# Substitutions in a minibinder against YbeY

The target was endoribonuclease YbeY from Neorickettsia sennetsu.

Target sequence: MLEIRITDPRWTKKLKNLDALLQKALECCLEGKKAEFSVVLTDDEFIRTLNKSYRGRDTPTNVLSFNYTNEQIGIGIIGEVILSFDRLVIEALENEIKFEDHLLHMFIHGVLHVLGYDHSSDRETLAMEKKEEEILKKLALLG

Starting minibinder: SYALIVYTIFTIRRRAYDLAKAKKDRGIPVENATDAQIERLRVLVERYEAGEEMSEAEIEETIELSKRVIKVPAN

Here is the predicted structure of the unmutated complex.
Amino acid sequence: MLEIRITDPRWTKKLKNLDALLQKALECCLEGKKAEFSVVLTDDEFIRTLNKSYRGRDTPTNVLSFNYTNEQIGIGIIGEVILSFDRLVIEALENEIKFEDHLLHMFIHGVLHVLGYDHSSDRETLAMEKKEEEILKKLALLG
Amino acid sequence: SYALIVYTIFTIRRRAYDLAKAKKDRGIPVENATDAQIERLRVLVERYEAGEEMSEAEIEETIELSKRVIKVPAN
């Protein structure tokens, strides 16, 4: 289950069916596991505040993940993904990709961090990228 | 939208405490926080929920205590 909060109306103006899209993406990430996530669809200003407070970097970022995971507990929201509209729009334009596709990729990236994926090494980076690609392919077939 | 932003920042801290309490209730260690630090986090979160004004120092303390409980990976 995904709890969605939108702090900037540009999100719903840009994409219809955000809830259905992100719910389906989360389901693909979970692969049948039952878990609750929260997503905050926000802007550069809000995410910069969080990035400074929690990572010590006073700059916007495209995605932040908060990991509340305890596998033994299984109660409540285990992760929260924060996404910046401004960063995603700019990056989608710069890389000549659809906003929807970039959104899905960044959301999946954030969810996988909560599920224990990382990119601290070349090996971990390859594994995470492969998983992201697999999930994105599944979503394209369902869509 | 300012109210929703404040609400979101607040819920991160509540969720950090809830995780710490759930671990303790199950006998699972909270590896980077002492019992006293977890109790301090509870007090600060509950004061905020009660509508108390918090100093900048208290806000920073709440964030730092939360970071002992939750992980925020590099993106």

All structures and binding outcomes here are predictions, with no experimental measurements behind them.

## 1. A22M and K67Y

In the starting binder, A22 in helix 1 touched target I73, and K67 in helix 3 lay against target Y54. With A22M and K67Y, predicted binding was weaker, and the starting design remained the current lead. The variant could not be placed reliably on the target, so its contacts offered no explanation.

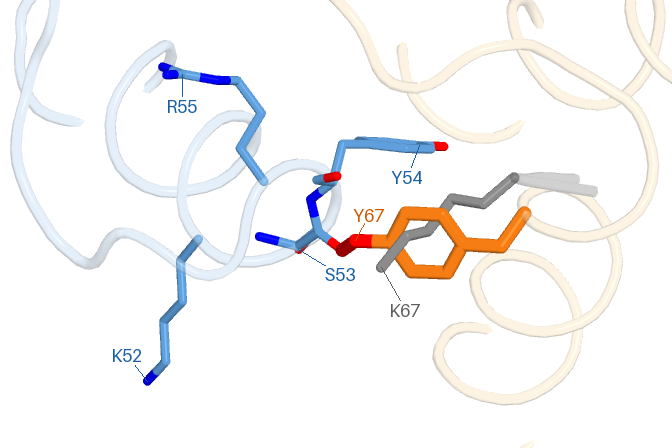
K67Y near target S53, Y54 and R55, with the old side chain in gray, the new one in orange and target residues in blue. Each close-up shows one of several predicted models, with close polar atoms joined by dashes; the text goes by what most predictions agree on, which may be fewer bonds.

## 2. I12D and R15V

Both substitutions fell in helix 1. Binder I12 contacted target L50, Y54 and F66, while R15 formed salt bridges with target E3 and E80 and rested on Y68 and I77. The pair brought a large predicted loss and was dropped. No dependable complex emerged, but placing a charge against a hydrophobic patch and removing salt bridges were both plausible costs.

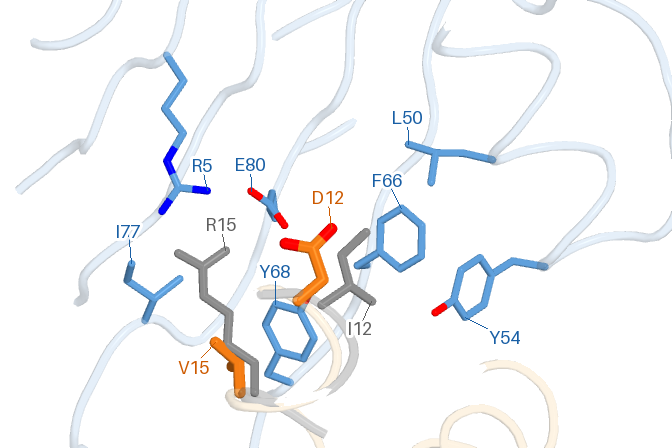
I12D and R15V, overlaid on the earlier design's pose, near target L50, Y54, F66, Y68 and E80.

## 3. T11V and I70F

Binder T11 in helix 1 had no consistent partner, and loop residue I70 touched target Y68. Computed binding was essentially unchanged by T11V and I70F, and neither was kept. V11 reached target R5, and F70 spread across target Y54, F66 and Y68. Broader contact alone was apparently not enough.

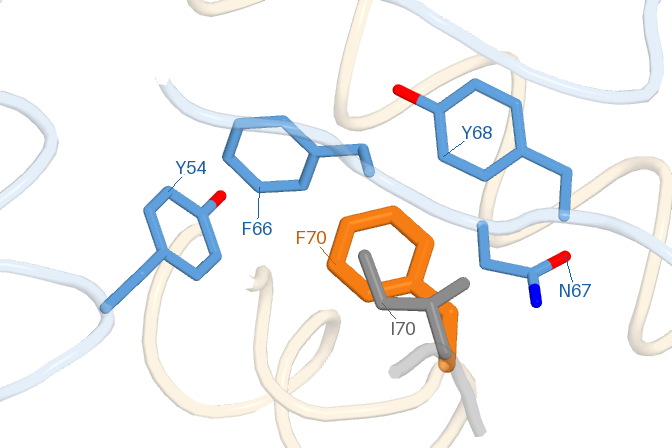
I70F beside target Y54, F66 and Y68.

## 4. Y7V and I63Y

Binder Y7 in helix 1 leaned on target R5, and I63 in helix 3 on target S53 and Y54. The variant carrying Y7V and I63Y roughly matched the current lead in silico and was set aside. V7 only grazed target R5, while Y63 kept the earlier contacts and added a hydrogen bond to the target S53 backbone. The substitutions may have been neutral or may have offset each other.

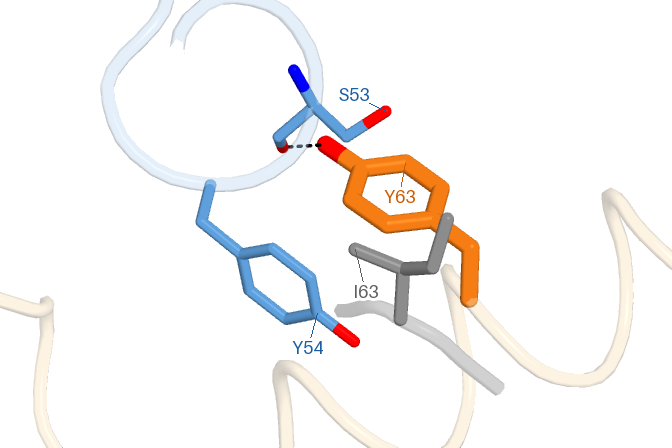
I63Y beside target S53 and Y54.

## 5. V72I and A74F

In the binder's C-terminal strand, V72 contacted target Y54, R55 and F66, and the A74 backbone hydrogen-bonded to target H113 and H119. V72I with A74F left predicted binding about the same, and the current lead stood. I72 made only faint contact with target Y54 and R55, while F74 lay against target H113 and formed a backbone hydrogen bond with target S65. The strand seemed to have exchanged contacts of similar value.

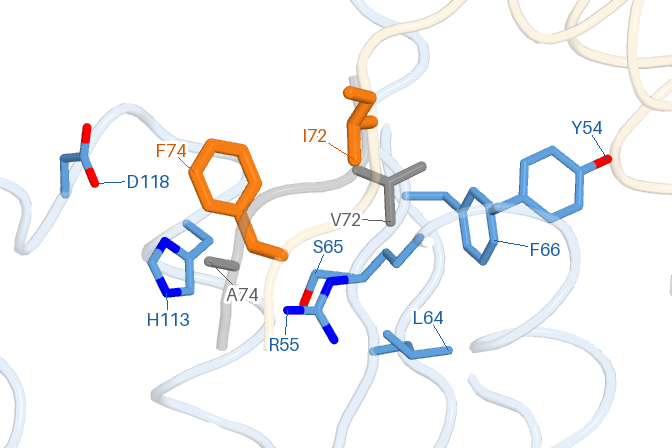
V72I and A74F near target Y54, R55, S65 and H113.

## 6. T8Q

Binder T8 in helix 1 sat against target V40 and F46. T8Q alone produced a large predicted gain, and this variant became the current lead. Q8 hydrogen-bonded to target R5 and E80 while touching F46 and L50. Glutamine probably suited this mixed surface because its methylene groups could lie along the hydrophobic residues while its amide reached charged partners beyond the range of threonine.

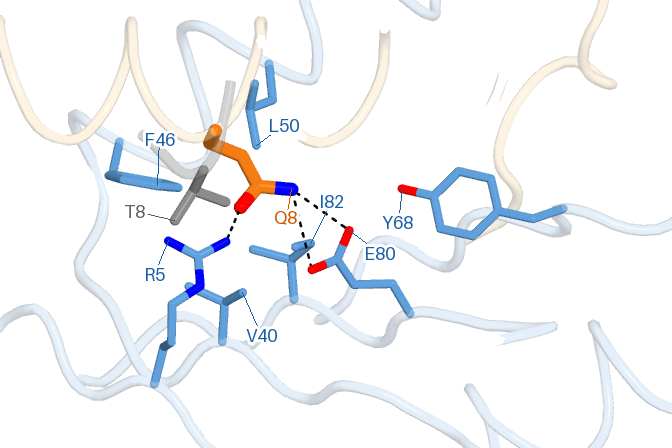
T8Q among target R5, V40, F46, L50 and E80.

## 7. R15V

In the current lead, R15 in helix 1 formed a salt bridge with target E80 and contacted Y68 and I77. Computed binding went down sharply with R15V, which was rejected. Of those partners, V15 retained only target Y68. A short, neutral side chain likely lacked both the reach and the charge this site favored, which could also account for part of the loss in round 2.

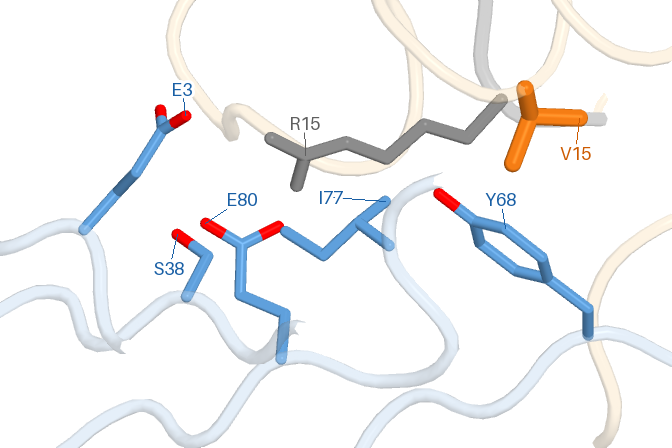
R15V near target E3, Y68, I77 and E80.

## 8. L19F

Binder L19, a turn further along helix 1, touched target T69. The L19F variant was predicted to bind much more weakly and was discarded. F19 contacted target Y68, T69 and I73, but binder I12 lost target Y68 and binder R26 lost target I73. The bulky ring may have gained its contacts at its neighbors' expense.

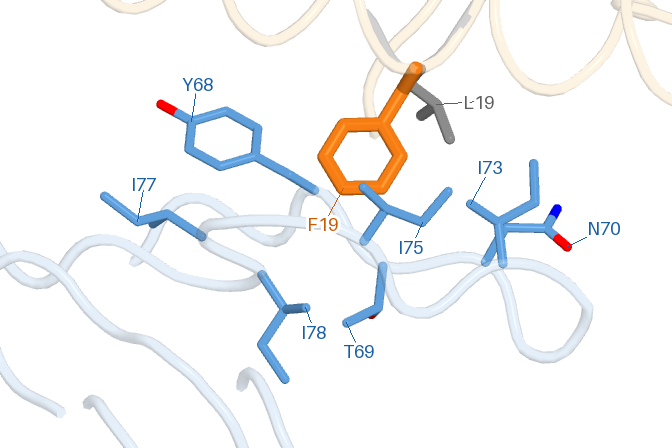
L19F beside target Y68, T69 and I73.

## 9. S66M

Binder S66 in helix 3 made only marginal contact with target Y54. S66M underperformed the current lead in silico by a wide margin and was not retained. M66 settled against target Y54, while binder I12, R15 and L19 lost target Y54, I77 and T69, respectively. The longer side chain may have competed with I12 and disturbed the seating of helix 1.

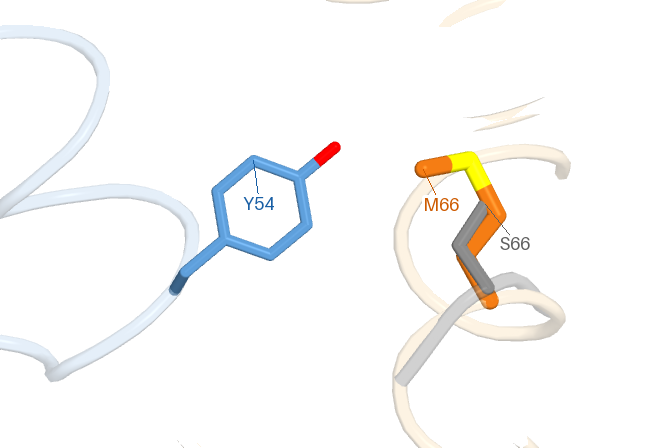
S66M beside target Y54.

## 10. R15Q and K67I

Binder R15 paired with target E80 and touched Y68 and I77, while binder K67 lay against target Y54 and hydrogen-bonded to the target S53 backbone. Predicted binding was far weaker with R15Q and K67I, so both were dropped. Q15 kept only target Y68, and I67 only target Y54. Loss of the salt bridge was a likely contributor, as in round 7, although the two effects could not be separated.

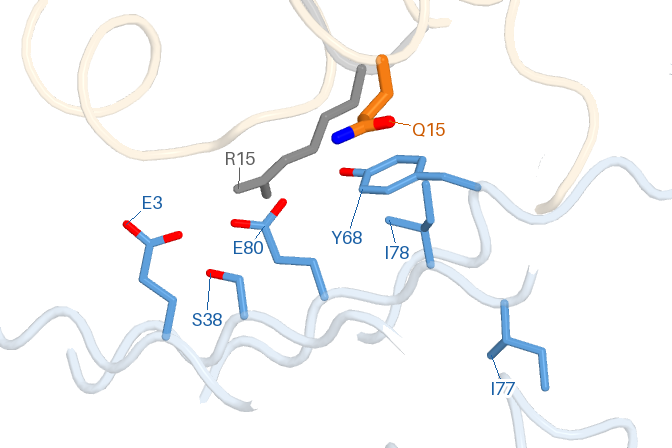
R15Q near target E3, Y68, I77 and E80.

## 11. Y7H

Y7H replaced the helix 1 tyrosine that rested on target R5. The result was a predicted loss, and Y7 stayed. H7 scarcely reached target R5, and binder I12 lost target Y68. Valine had also loosened the R5 contact without a net cost in round 4, though in a different background, so that contact alone did not clearly explain the result.

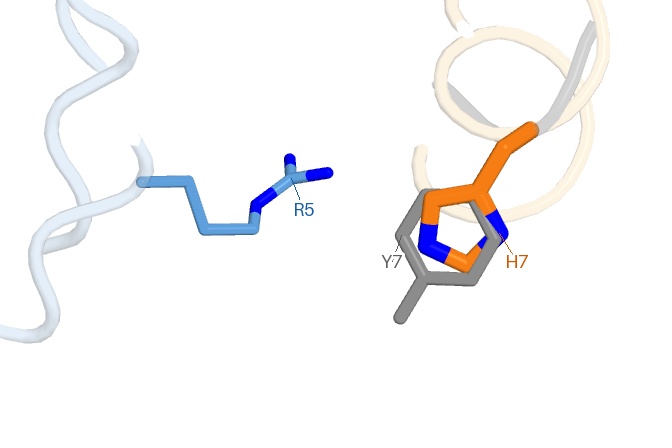
Y7H beside target R5.

## 12. K67R

K67R preserved the charge of the helix 3 lysine that contacted target Y54 and the S53 backbone. Computed binding went down, and the lysine was retained. R67 still touched target Y54 but lacked the hydrogen bond, and binder P73 lost target Y54 and R55 as the strand's contacts rearranged. The broader guanidinium group may have fitted this spot less well.

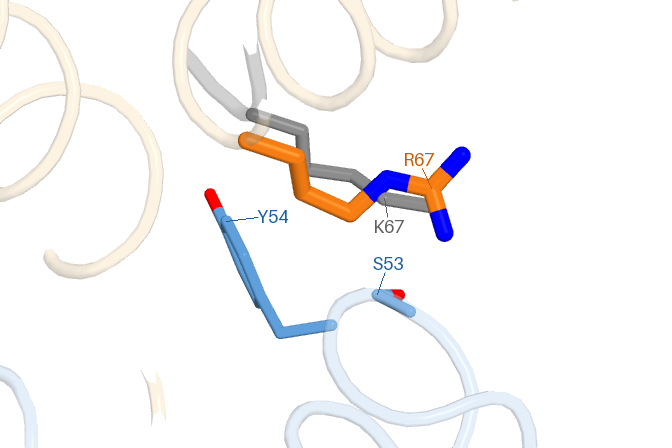
K67R beside target S53 and Y54.

## 13. I63W

Binder I63 in helix 3 contacted target S53 and Y54. I63W caused a large predicted loss and was rejected. W63 kept both partners and hydrogen-bonded to the target S53 backbone, while binder I12 lost target Y68. Because tyrosine had made the same local contacts in round 4 without a net penalty, the larger indole may have exceeded the available room.

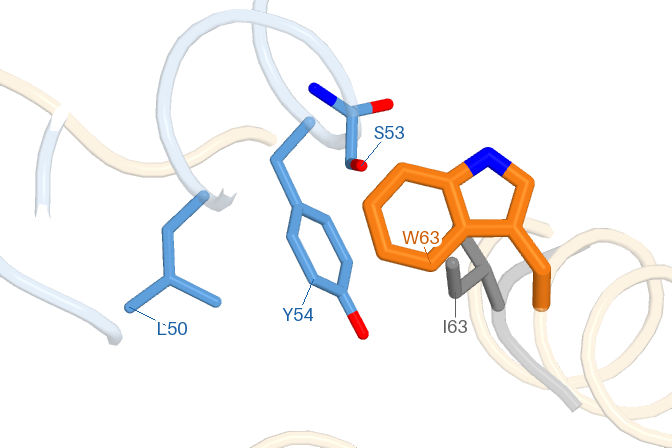
I63W near target L50, S53 and Y54.

## 14. L19M and I70L

Binder L19 touched target T69, and loop residue I70 lay against target F66 and Y68. With L19M and I70L, the binder was predicted to bind far more weakly, and neither was carried forward. Each new side chain contacted only target Y68, which binder I12 no longer reached. Hydrophobic character was conserved, so shape probably mattered, though neither substitution was tested alone.

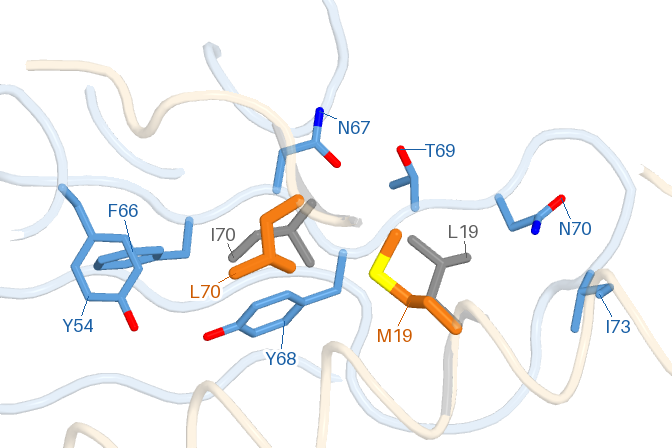
L19M and I70L near target F66, Y68 and T69.

## 15. I5V and P73S

Binder I5 in helix 1 touched target F46 and T49. P73 in the strand contacted target Y54, R55, L64 and F66, with a backbone hydrogen bond to R55. Predicted binding was stronger with I5V and P73S, and both entered the current lead.

V5 kept the same partners. S73 touched target H113 and formed a backbone hydrogen bond with target S65, taking over from binder A74, while binder K71 paired with the target N67 backbone. Unlike proline, serine has a backbone NH to donate, which may have improved strand pairing. However, binder L4 also gained target F46, and the credit could not be assigned to either substitution.

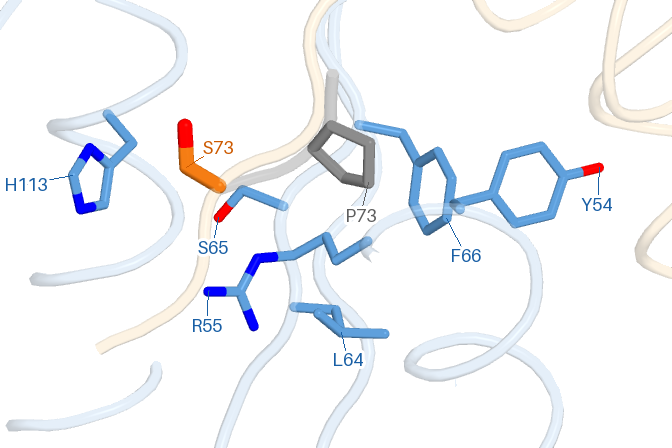
P73S near target R55, L64, S65, F66 and H113.

## 16. A22E and I63V

Binder A22 touched target I73, and I63 contacted target S53 and Y54. The combination of A22E and I63V underperformed in silico and was dropped. E22 added target I75 to the existing contact, and V63 kept both partners, so the contacts did not explain the loss.

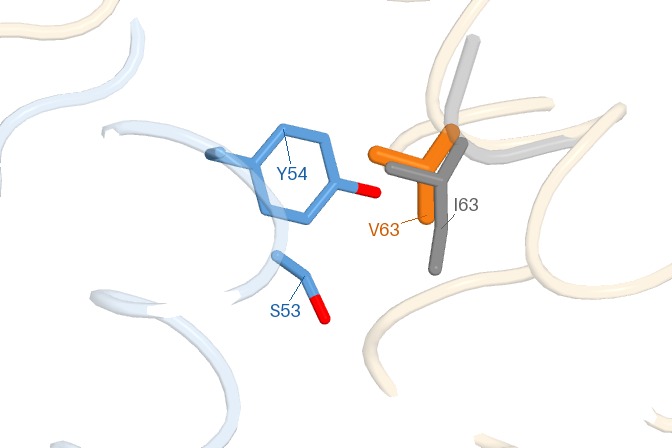
I63V beside target S53 and Y54.

## 17. L19Q and A22E

In helix 1 of the current lead, L19 contacted target Y68 and T69, and A22 touched target I73. Computed binding held about level with L19Q and A22E, which were not adopted. Q19 kept target Y68 and hydrogen-bonded to the backbone of target I75, a residue that E22 also touched. Tolerance of A22E here suggested, without proving it, that I63V had been the cost in round 16.

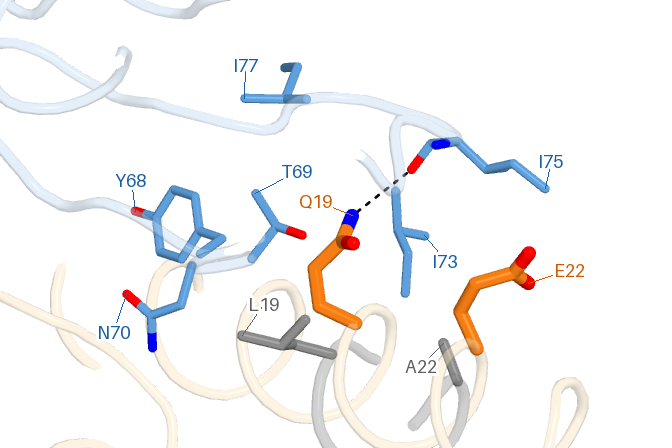
L19Q and A22E near target Y68, T69, I73 and I75.

## 18. L19Q

L19Q alone replaced the leucine lying against target Y68 and T69. Predicted binding showed no clear change, and the current lead was kept. Q19 retained both partners and hydrogen-bonded to the backbones of target I75 and I77, while binder K23 lost target N70 and binder R26 lost target I73. The new bonds may only have repaid those losses and the cost of stripping water from the amide.

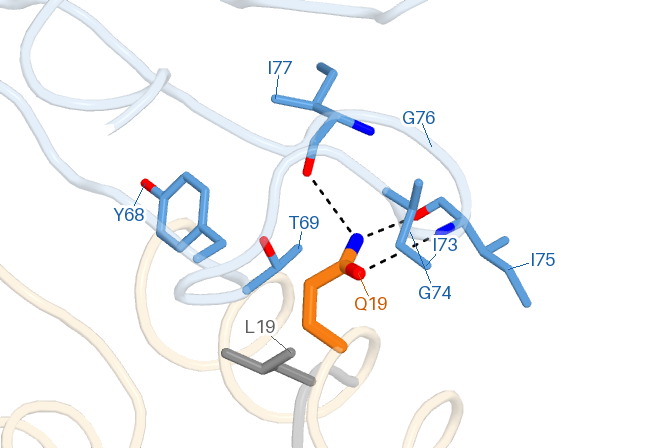
L19Q near target Y68, T69, I75 and I77.

## The final design and what the predictions favor

The best design came from round 15 and carried I5V, T8Q and P73S. It was predicted to bind far more tightly than the starting design, through a confidently modelled interface.

Final sequence: SYALVVYQIFTIRRRAYDLAKAKKDRGIPVENATDAQIERLRVLVERYEAGEEMSEAEIEETIELSKRVIKVSAN

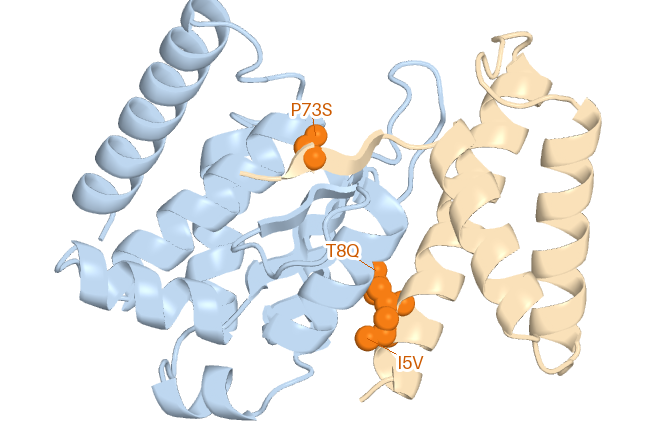
The final complex, with the target in pale blue, the binder in pale orange and the side chains of I5V, T8Q and P73S as orange spheres.

The predictions favored a binder whose first helix matched a partly hydrophobic, partly charged surface. Glutamine at position 8 gave the clearest gain, linking target R5 and E80 while covering F46 and L50. Position 15 favored a long, positive arginine facing target E3 and E80. Hydrophobic I12 sat against target Y54, F66 and Y68, and its contact with Y68 disappeared in several variants with weaker predicted binding. Position 7 favored tyrosine over histidine, and position 19 accepted leucine or glutamine but not phenylalanine.

Around target Y54, the predictions favored keeping binder I63, a small S66 and K67. Beyond helix 3, they favored a hydrophobic residue such as I70 against target F66 and Y68, followed by a strand whose positions 71 and 73 paired with the target backbone at N67 and S65. They argued against neutralizing position 15, placing tryptophan at 63 or methionine at 66, and probably against a charge at 12. Added bulk tended to be disfavored when its new contacts came at the expense of those along helix 1.